Shaping a nanobody against an RNA cyclic phosphodiesterase

A leucine stands out in an otherwise highly charged loop of the RNA 2',3'-cyclic phosphodiesterase from Eubacteriales. That loop and a neighbouring asparagine-rich helix formed the site for the nanobody described here. Every structure and every effect on binding came from computation, and none was measured.

Target sequence: MRLFISINFNEEICNKIYDAICEIKKISNKGNFSRKENLHVTLAFLGEINPEDVDKIKACMDRVKGENFDMHIQGLGRFKRTGFDIYWIGIEQSHAMNKLHALLNNELNDNGFPVELREFKPHLTLGRQVICHYQEAKKIIEDLGLIIQPVNKFSLMLSERKNGKLTYTELYTKNI

Starting nanobody: EVQLVESGGGLVQAGGSLRLSCVASGIIFSNDIMAWYRQPPGNERDWVATILGGRTAYADSVKGRFTVSRDNAKNTLYLQMNSLEPEDTATYYCWDVTRFIWGQGTLVTVSS

This is the structural model for those sequences.
């Protein structure tokens, strides 16, 4: 099972972000843009996990004691990858978010799951393999302004293709 | 009380080397996620390196020049910095990611 742990958005915020994705799509030559229902911020990528280990992951999540916080979302960025870009909106670093990420990764590591050691750079992916006029896309995201998502929970997600369509299914949710 | 104390900073010419140390007191950090950060003058803190057990990761700007290590018997984290450049001038901080504890920092100045 391909698994990850994420913070998800409420419907209103998903709608606003997706409208901006649609505007960027209109001015893009190419791109594999995120669907509205797939919008998220990744806390941990687990990769391929044996189904028998899912309960162990849920137990790790239950032991995480974080604080509720507001997630501040603004600013277009990109990661350049071998001739194509990943477009994203930035997430403002905060003590509460960094603590949640660190506590989660400590629990996962202590239970034999791999953890990413590179710096945590929280972001919301808009699209992959994007070919677009970056400054115009940047203006679209600037016009969107600051978005604030209250965070009081995080979820274990199953990533699978159903009929060729990338689908994320929530397997478990931990309230903070 | 848990404390992290950095040392080994100073003035060095470009191309030179320094070894920074971070000594922990009040805890044993052998299983903790430990990191080095640096703050250039007038800038934000930047991630430098992370160590967990035998695994390490480095920022692209220091990869191949810096090496993070630890000596669990001495409860000490190290950053070996080689081929130093003026852009490496910063206050270097030890960070226990697991316990959320920052050290006070040690200044490194690299002159051209």
């Amino acid at each position: 099972m391909r698994l990850f742990i994420s913070i998800n958005f409420n419907e209103e915020i998903c709608n606003k972000i997706y409208d901006a994705i649609c505007e960027i799509k209109k001015i893009s030559n190419k791109g594999n843009f995120s669907r509205k229902e797939n919008l998220h911020v990744t806390l941990a990528f687990l990769g391929e996990i044996n189904p028998e280990d899912v309960d162990k992951i849920k137990a790790c999540m239950d032991r995480v004691k974080g604080e509720n916080f507001d997630m501040h979302i603004q600013g277009l960025g990109r990661f350049k990858r071998t001739g194509f870009d990943i477009y994203w909106i930035g997430i403002e670093q905060s003590h509460a978010m960094n603590k949640l990420h660190a506590l989660l990764n400590n629990e996962l590591n202590d239970n034999g799951f791999p953890v990413e050691l590179r710096e945590f750079k929280p972001h919301l992916t808009l699209g992959r393999q994007v070919i677009c006029h970056y400054q115009e896309a940047k203006k679209i995201i600037e016009d969107l302004g600051l978005i604030i998502q209250p965070v009081n929970k995080f979820s274990l997600m199953l990533s699978e293709r159903k009929n060729g369509k990338l689908t994320y299914t929530e397997l478990y949710t931990k309230n903070i | 009380e848990v404390q992290l104390v950095e040392s080994g900073g100073g003035l060095v010419q470009a191309g030179g080397s320094l070894r920074l140390s971070c000594v922990a007191s009040g805890i044993i950090f052998s299983n903790d996620i430990m990191a080095w950060y640096r703050q250039p003058p007038g800038n934000e803190r930047d991630w430098v390196a992370t160590i967990l057990g035998g695994r390490t990761a480095y920022a692209d700007s220091v990869k191949g020049r810096f090496t993070v290590s630890r000596d669990n018997a001495k409860n000490t984290l190290y950053l070996q910095m080689n081929s130093l450049e003026p852009e490496d001038t910063a206050t270097y901080y030890c960070w226990d990611v697991t316990r959320f504890i920052w050290g006070q920092g040690t200044l490194v100045t690299v002159s051209s």

Residues are numbered sequentially along each chain, not by an antibody scheme. At the outset, the nanobody's CDR2 and nearby framework lay along target L117, R118 and E119, while CDR3 reached K99 and N106 on the helix. Each variant was built on the best design so far, called the reference, and compared with it. All mutations are in the nanobody.

1. L52S+T98S. In CDR2, L52 rested against target N109 and L117, and in CDR3, T98 packed and hydrogen-bonded with target N106. Predicted affinity was about the same, so the starting design remained the reference. S52 hydrogen-bonded to N109 and still touched L117, S98 kept the bond to N106, and nanobody I33 picked up contact with N109. New polar contact may have offset the smaller packing surface.

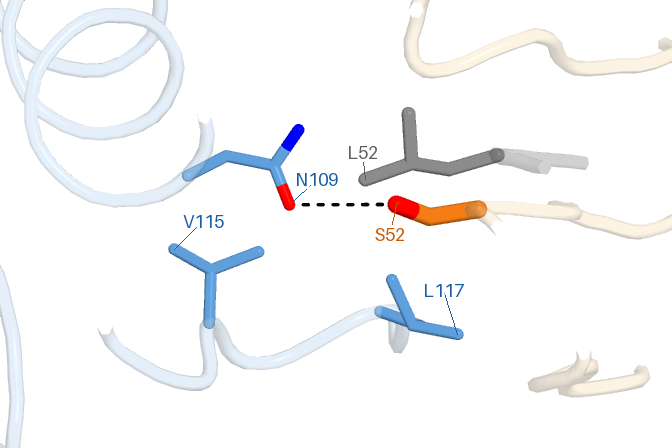
L52S beside target N109, V115 and L117, with the old side chain gray, the new one orange and the target's residues blue. Throughout, dashed lines are the polar contacts of just the one model drawn; a bond that most other predictions lack is treated as absent in the text.

2. F100I. The CDR3 residue F100 lay against target K99. The modelled interaction was essentially unchanged, and the mutation was not kept. I100 touched both H95 and K99 of the target, while nanobody V97 settled against A102. A branched hydrophobic side chain apparently served as well as a ring.

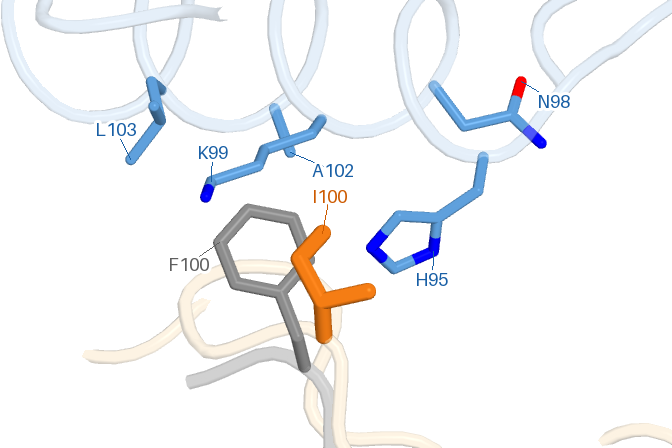
F100I with target H95, N98, K99, A102 and L103.

3. L52V+T98D. L52 covered target N109 and L117, while T98 bonded to N106. This variant was far less likely to bind, by the model, and was dropped. It had no reliable pose from which to read contacts. Valine branches close to the backbone and aspartate brings a charge that is costly to bury, so either could have been responsible.

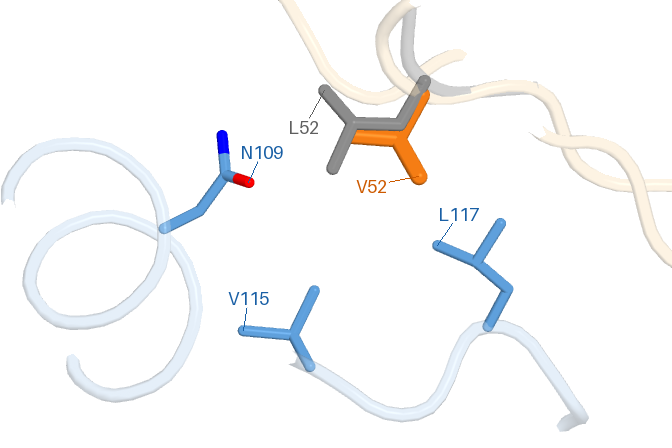
L52V overlaid on the reference pose, near target N109, V115 and L117.

4. V97Q. V97 in CDR3 only grazed target A102. Predicted affinity was higher, and the variant became the reference. Q97 packed against A102 and hydrogen-bonded to N106 through both side chain and backbone, while neighbouring T98 gave up its hold on N106. Glutamine probably suited this helix because its stem can cover an alanine while its amide pairs with an asparagine.

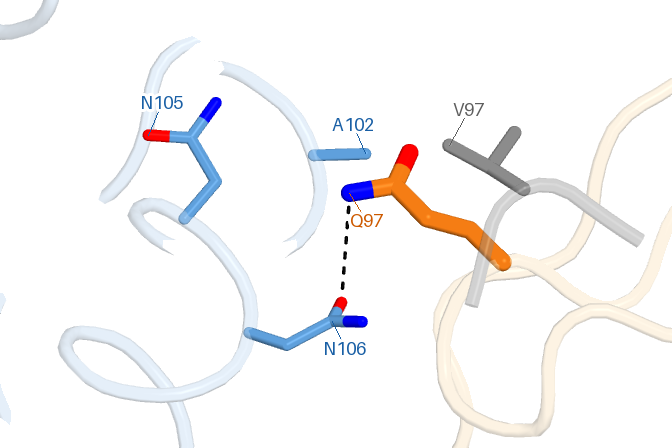
V97Q with target A102, N105 and N106.

5. L52W+T56I. Both positions are in CDR2, where L52 sat against target N109 and L117 and T56 just brushed L117. The modelled interaction got much weaker, and neither mutation was carried forward. No dependable pose emerged. Tryptophan may have been too bulky for the space between helix and loop, though a contribution from I56 could not be excluded.

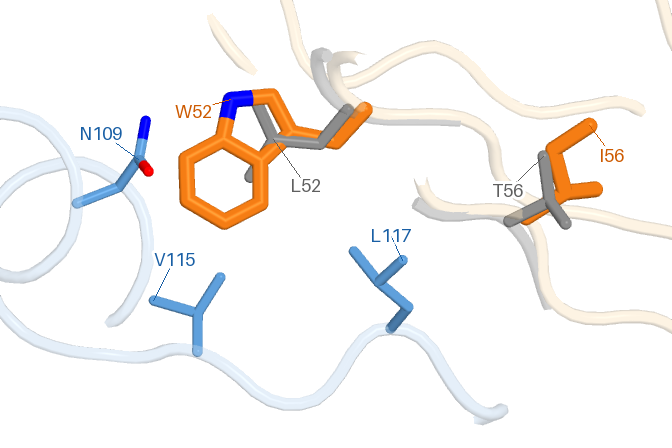
L52W+T56I near target N109, V115 and L117.

6. I33H+A57E. I33 in CDR1 touched target N109, and A57 in CDR2 nestled against L117 and R118. The pair was expected to reduce affinity sharply and was set aside. The model could not place this nanobody with confidence. Although glutamate near an arginine looks attractive, it may not have fitted where a methyl group had been. Histidine also replaced a nonpolar contact, so the cause stayed open.

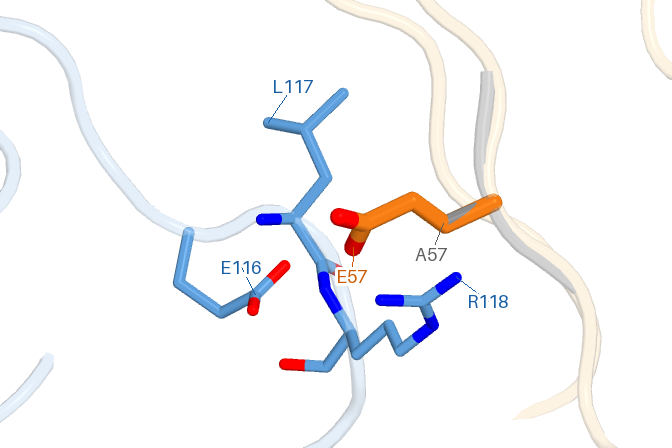
A57E superimposed on the reference pose, with target E116, L117 and R118.

7. N31S+G53K. N31 in CDR1 made glancing contact with target N109, and G53 in CDR2 had no consistent partner. The modelled interaction got stronger, and both mutations joined Q97 in the reference. S31 still only skimmed N109, and K53 found no lasting contact. Nanobody K63 was no longer close to target R118, which may have eased repulsion, but the contacts did not really explain the gain.

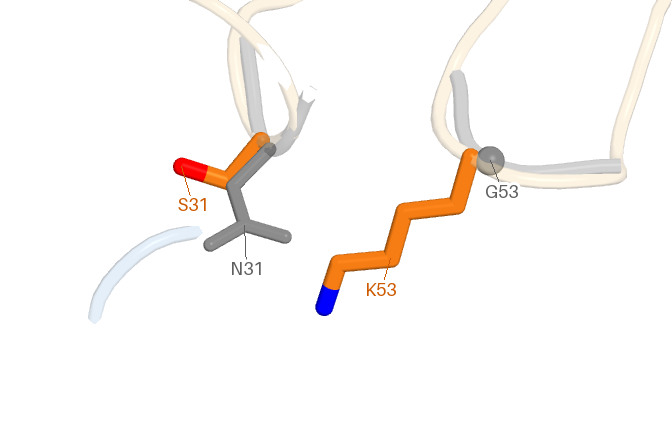
N31S+G53K, with no target residue close enough to draw.

8. R55N. The CDR2 residue R55 hydrogen-bonded to the backbone of target V115 and lay across L117. Predicted affinity was lower, so the reference kept its arginine. N55 bonded to N109 instead, and the pose shifted. Nanobody I33 moved from N109 to A102, Y37 bonded to E119 and L52 met N106, but Q97 lost its A102 packing and its backbone bond to N106. With these neighbours, the new contacts apparently did not repay the losses.

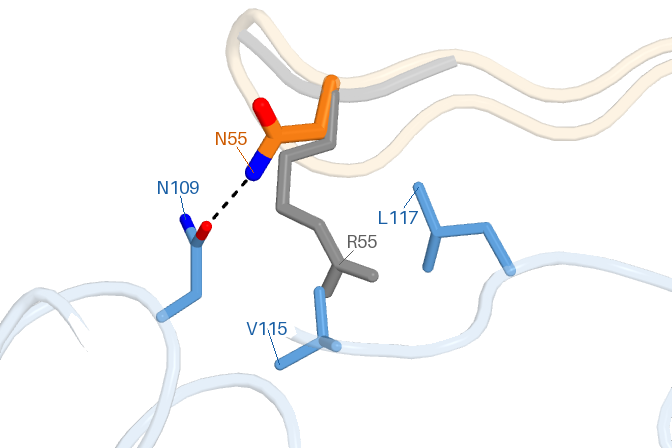
R55N with target N109, V115 and L117, the old binder laid onto the new pose.

9. I33Y+T98L. I33 leaned on target N109, while T98 by now hardly reached N106. By the model, the variant was about as likely to bind as the reference, which stayed in place. In a shifted pose, Y33 packed against target H101, N105 and L117, L98 covered K99, A102 and L103, and nanobody K53 formed a salt bridge with D110. However, R55 left L117, F100 left A102 and Q97 lost its backbone bond to N106. Gains and losses seem to have cancelled.

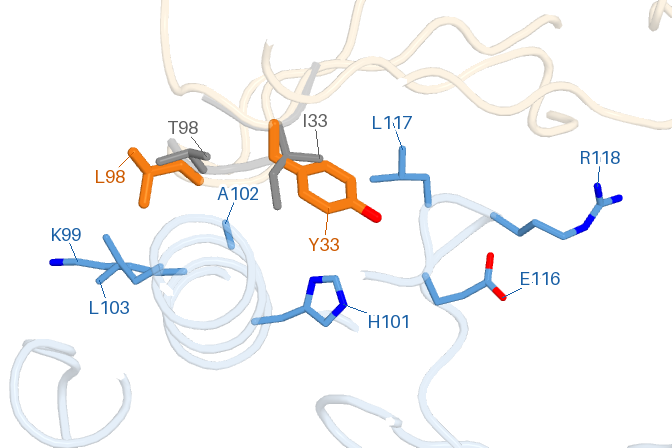
I33Y+T98L with target K99, H101, A102, L103 and L117, the old binder laid onto the new pose.

10. Y58W+F100Y. Y58 in CDR2 bonded through its backbone to target R118, and F100 rested on K99, A102 and L103. The modelled interaction got weaker, and the pair was discarded. W58 had no stable contact. Y100 hydrogen-bonded to target H95 and kept K99 and A102 but not L103, while the backbone of nanobody T98 bonded to N106. The larger ring at 58 or the added hydroxyl at 100 may have disturbed the fit.

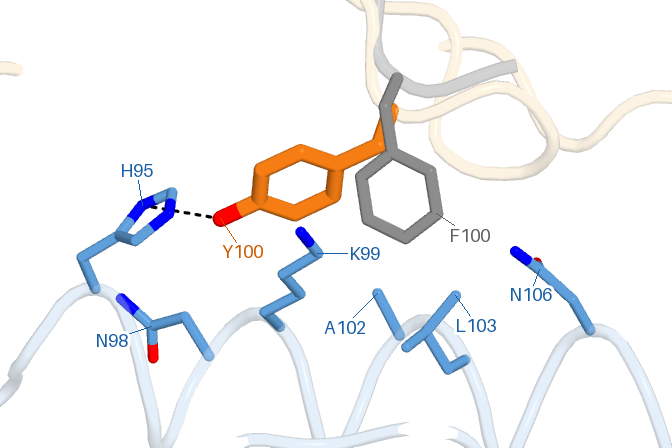
F100Y with target H95, K99, A102, L103 and N106.

11. I33L+R55N. I33 contacted target N109, and R55 held the V115 backbone and L117. Together the mutations were expected to enhance affinity, and this variant became the reference. The pose shifted: L33 packed against A102, N55 bonded to N109, nanobody Y37 bonded to E119, and L52 moved from N109 to N105 and N106. Q97 lost its backbone bond to N106, and F100 left A102. Since R55N alone had been unfavorable, I33L made the difference in this background. Leucine, branching farther from the backbone, may have fitted the shifted pose better, though it was never tested with R55.

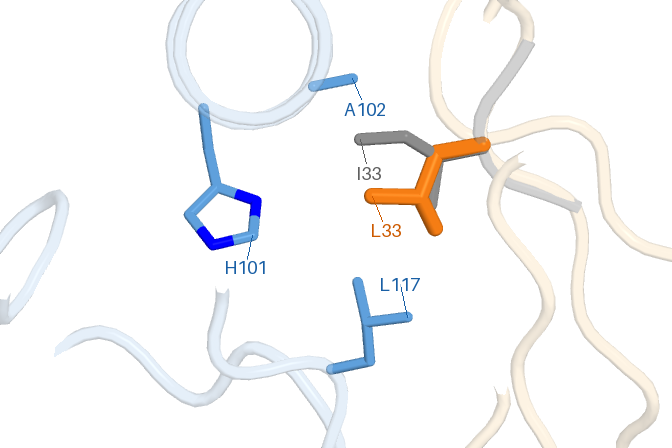
I33L with target H101, A102 and L117, the old binder laid onto the new pose.

12. T50S+L52F. T50 in CDR2 packed against target L117 and bonded to its backbone, while L52 spanned N105, N106 and L117. Predicted affinity fell steeply, and the reference was retained. The variant had no trustworthy pose. Losing the threonine methyl and adding a rigid ring both altered the surface facing L117, and either may have spoiled the fit.

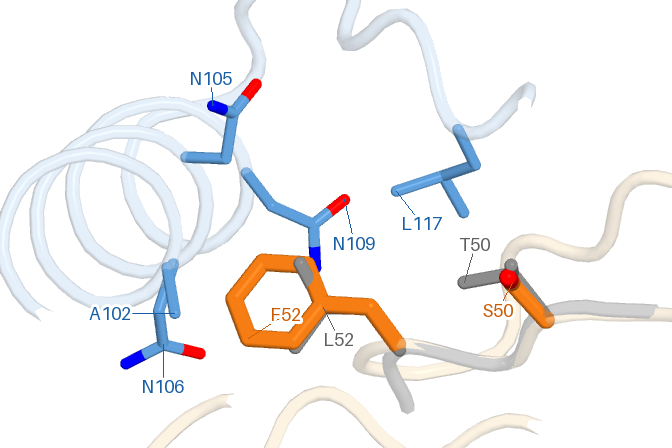
T50S+L52F overlaid on the reference pose, with target A102, N105, N106, N109 and L117.

13. A59T. A59 in CDR2 lay just within reach of target R118. Predicted affinity held roughly level, and the mutation was not adopted. T59 made no regular contact, and R118 lost both the backbone bond from nanobody Y58 and the salt bridge from D60. Those links apparently mattered less than their chemistry suggested.

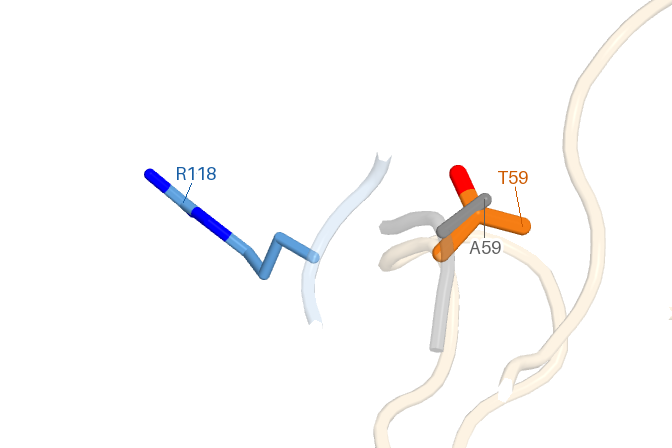
A59T beside target R118.

14. L52H+F100Y. L52 touched target N105, N106 and L117, and F100 now lay against S94, H95 and N98. The model rated this variant much less likely to bind, and it was rejected. No convincing pose was found. F100Y had retained a pose in an earlier background, so suspicion fell more on the polar ring at 52, without settling the matter.

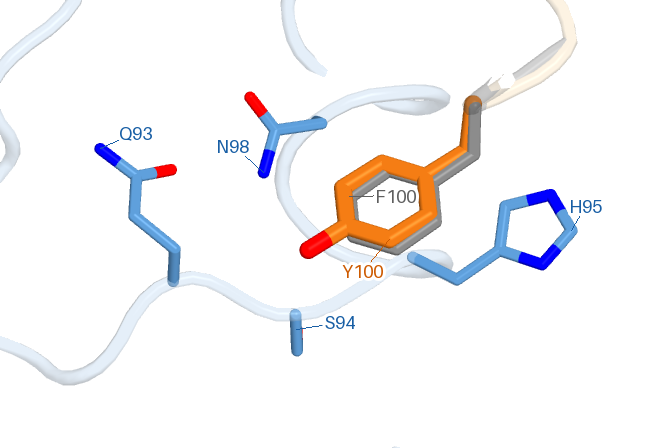
F100Y superimposed on the reference pose, with target Q93, S94, H95 and N98.

15. Y58L. The backbone of Y58 hydrogen-bonded to target R118. The modelled interaction was about equally strong, leaving the reference as it was. L58 scarcely touched R118, while nanobody L52 regained N109 and nanobody W95 met target N98. Again, the bond to R118 seemed dispensable.

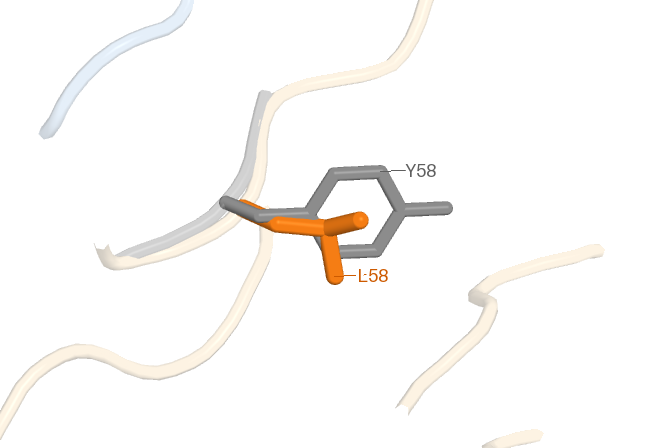
Y58L, with no target residue near enough to show.

The best design overall was variant 11, carrying N31S+I33L+G53K+R55N+V97Q. Its predicted affinity was far higher than that of the starting nanobody, and its interface was modelled with confidence.

Final nanobody: EVQLVESGGGLVQAGGSLRLSCVASGIIFSSDLMAWYRQPPGNERDWVATILKGNTAYADSVKGRFTVSRDNAKNTLYLQMNSLEPEDTATYYCWDQTRFIWGQGTLVTVSS

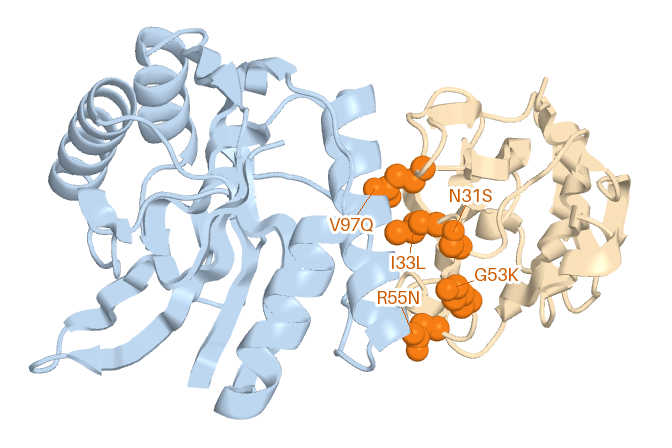
The whole final complex, with the target pale blue, the nanobody pale orange and side chains that differ from the start as orange spheres.

For this target, the predictions favor a compact cover over L117, supplied by nanobody T50, L52 and A57, with framework W47 and Y37 meeting the R118 and E119 end of the loop. Along the helix they favor modest nonpolar contact at A102, from nanobody L33, surrounded by polar partners. In the final model, nanobody Q97 bonded to target H101 and the N98 backbone, N55 bonded to N109, and K53 reached N106 and D110. N55 was favored only alongside L33. Nanobody position 100 accepted phenylalanine or, in the starting background, isoleucine near the beginning of the helix.

The predictions argue most against rings or valine at nanobody position 52, where serine was tolerated, although every change there came with a second mutation. With the same caveat, they discourage tyrosine at 100 and the variants carrying aspartate at 98 or histidine at 33 with glutamate at 57. They favor preserving the fit around L117 and A102 over simply adding contacts.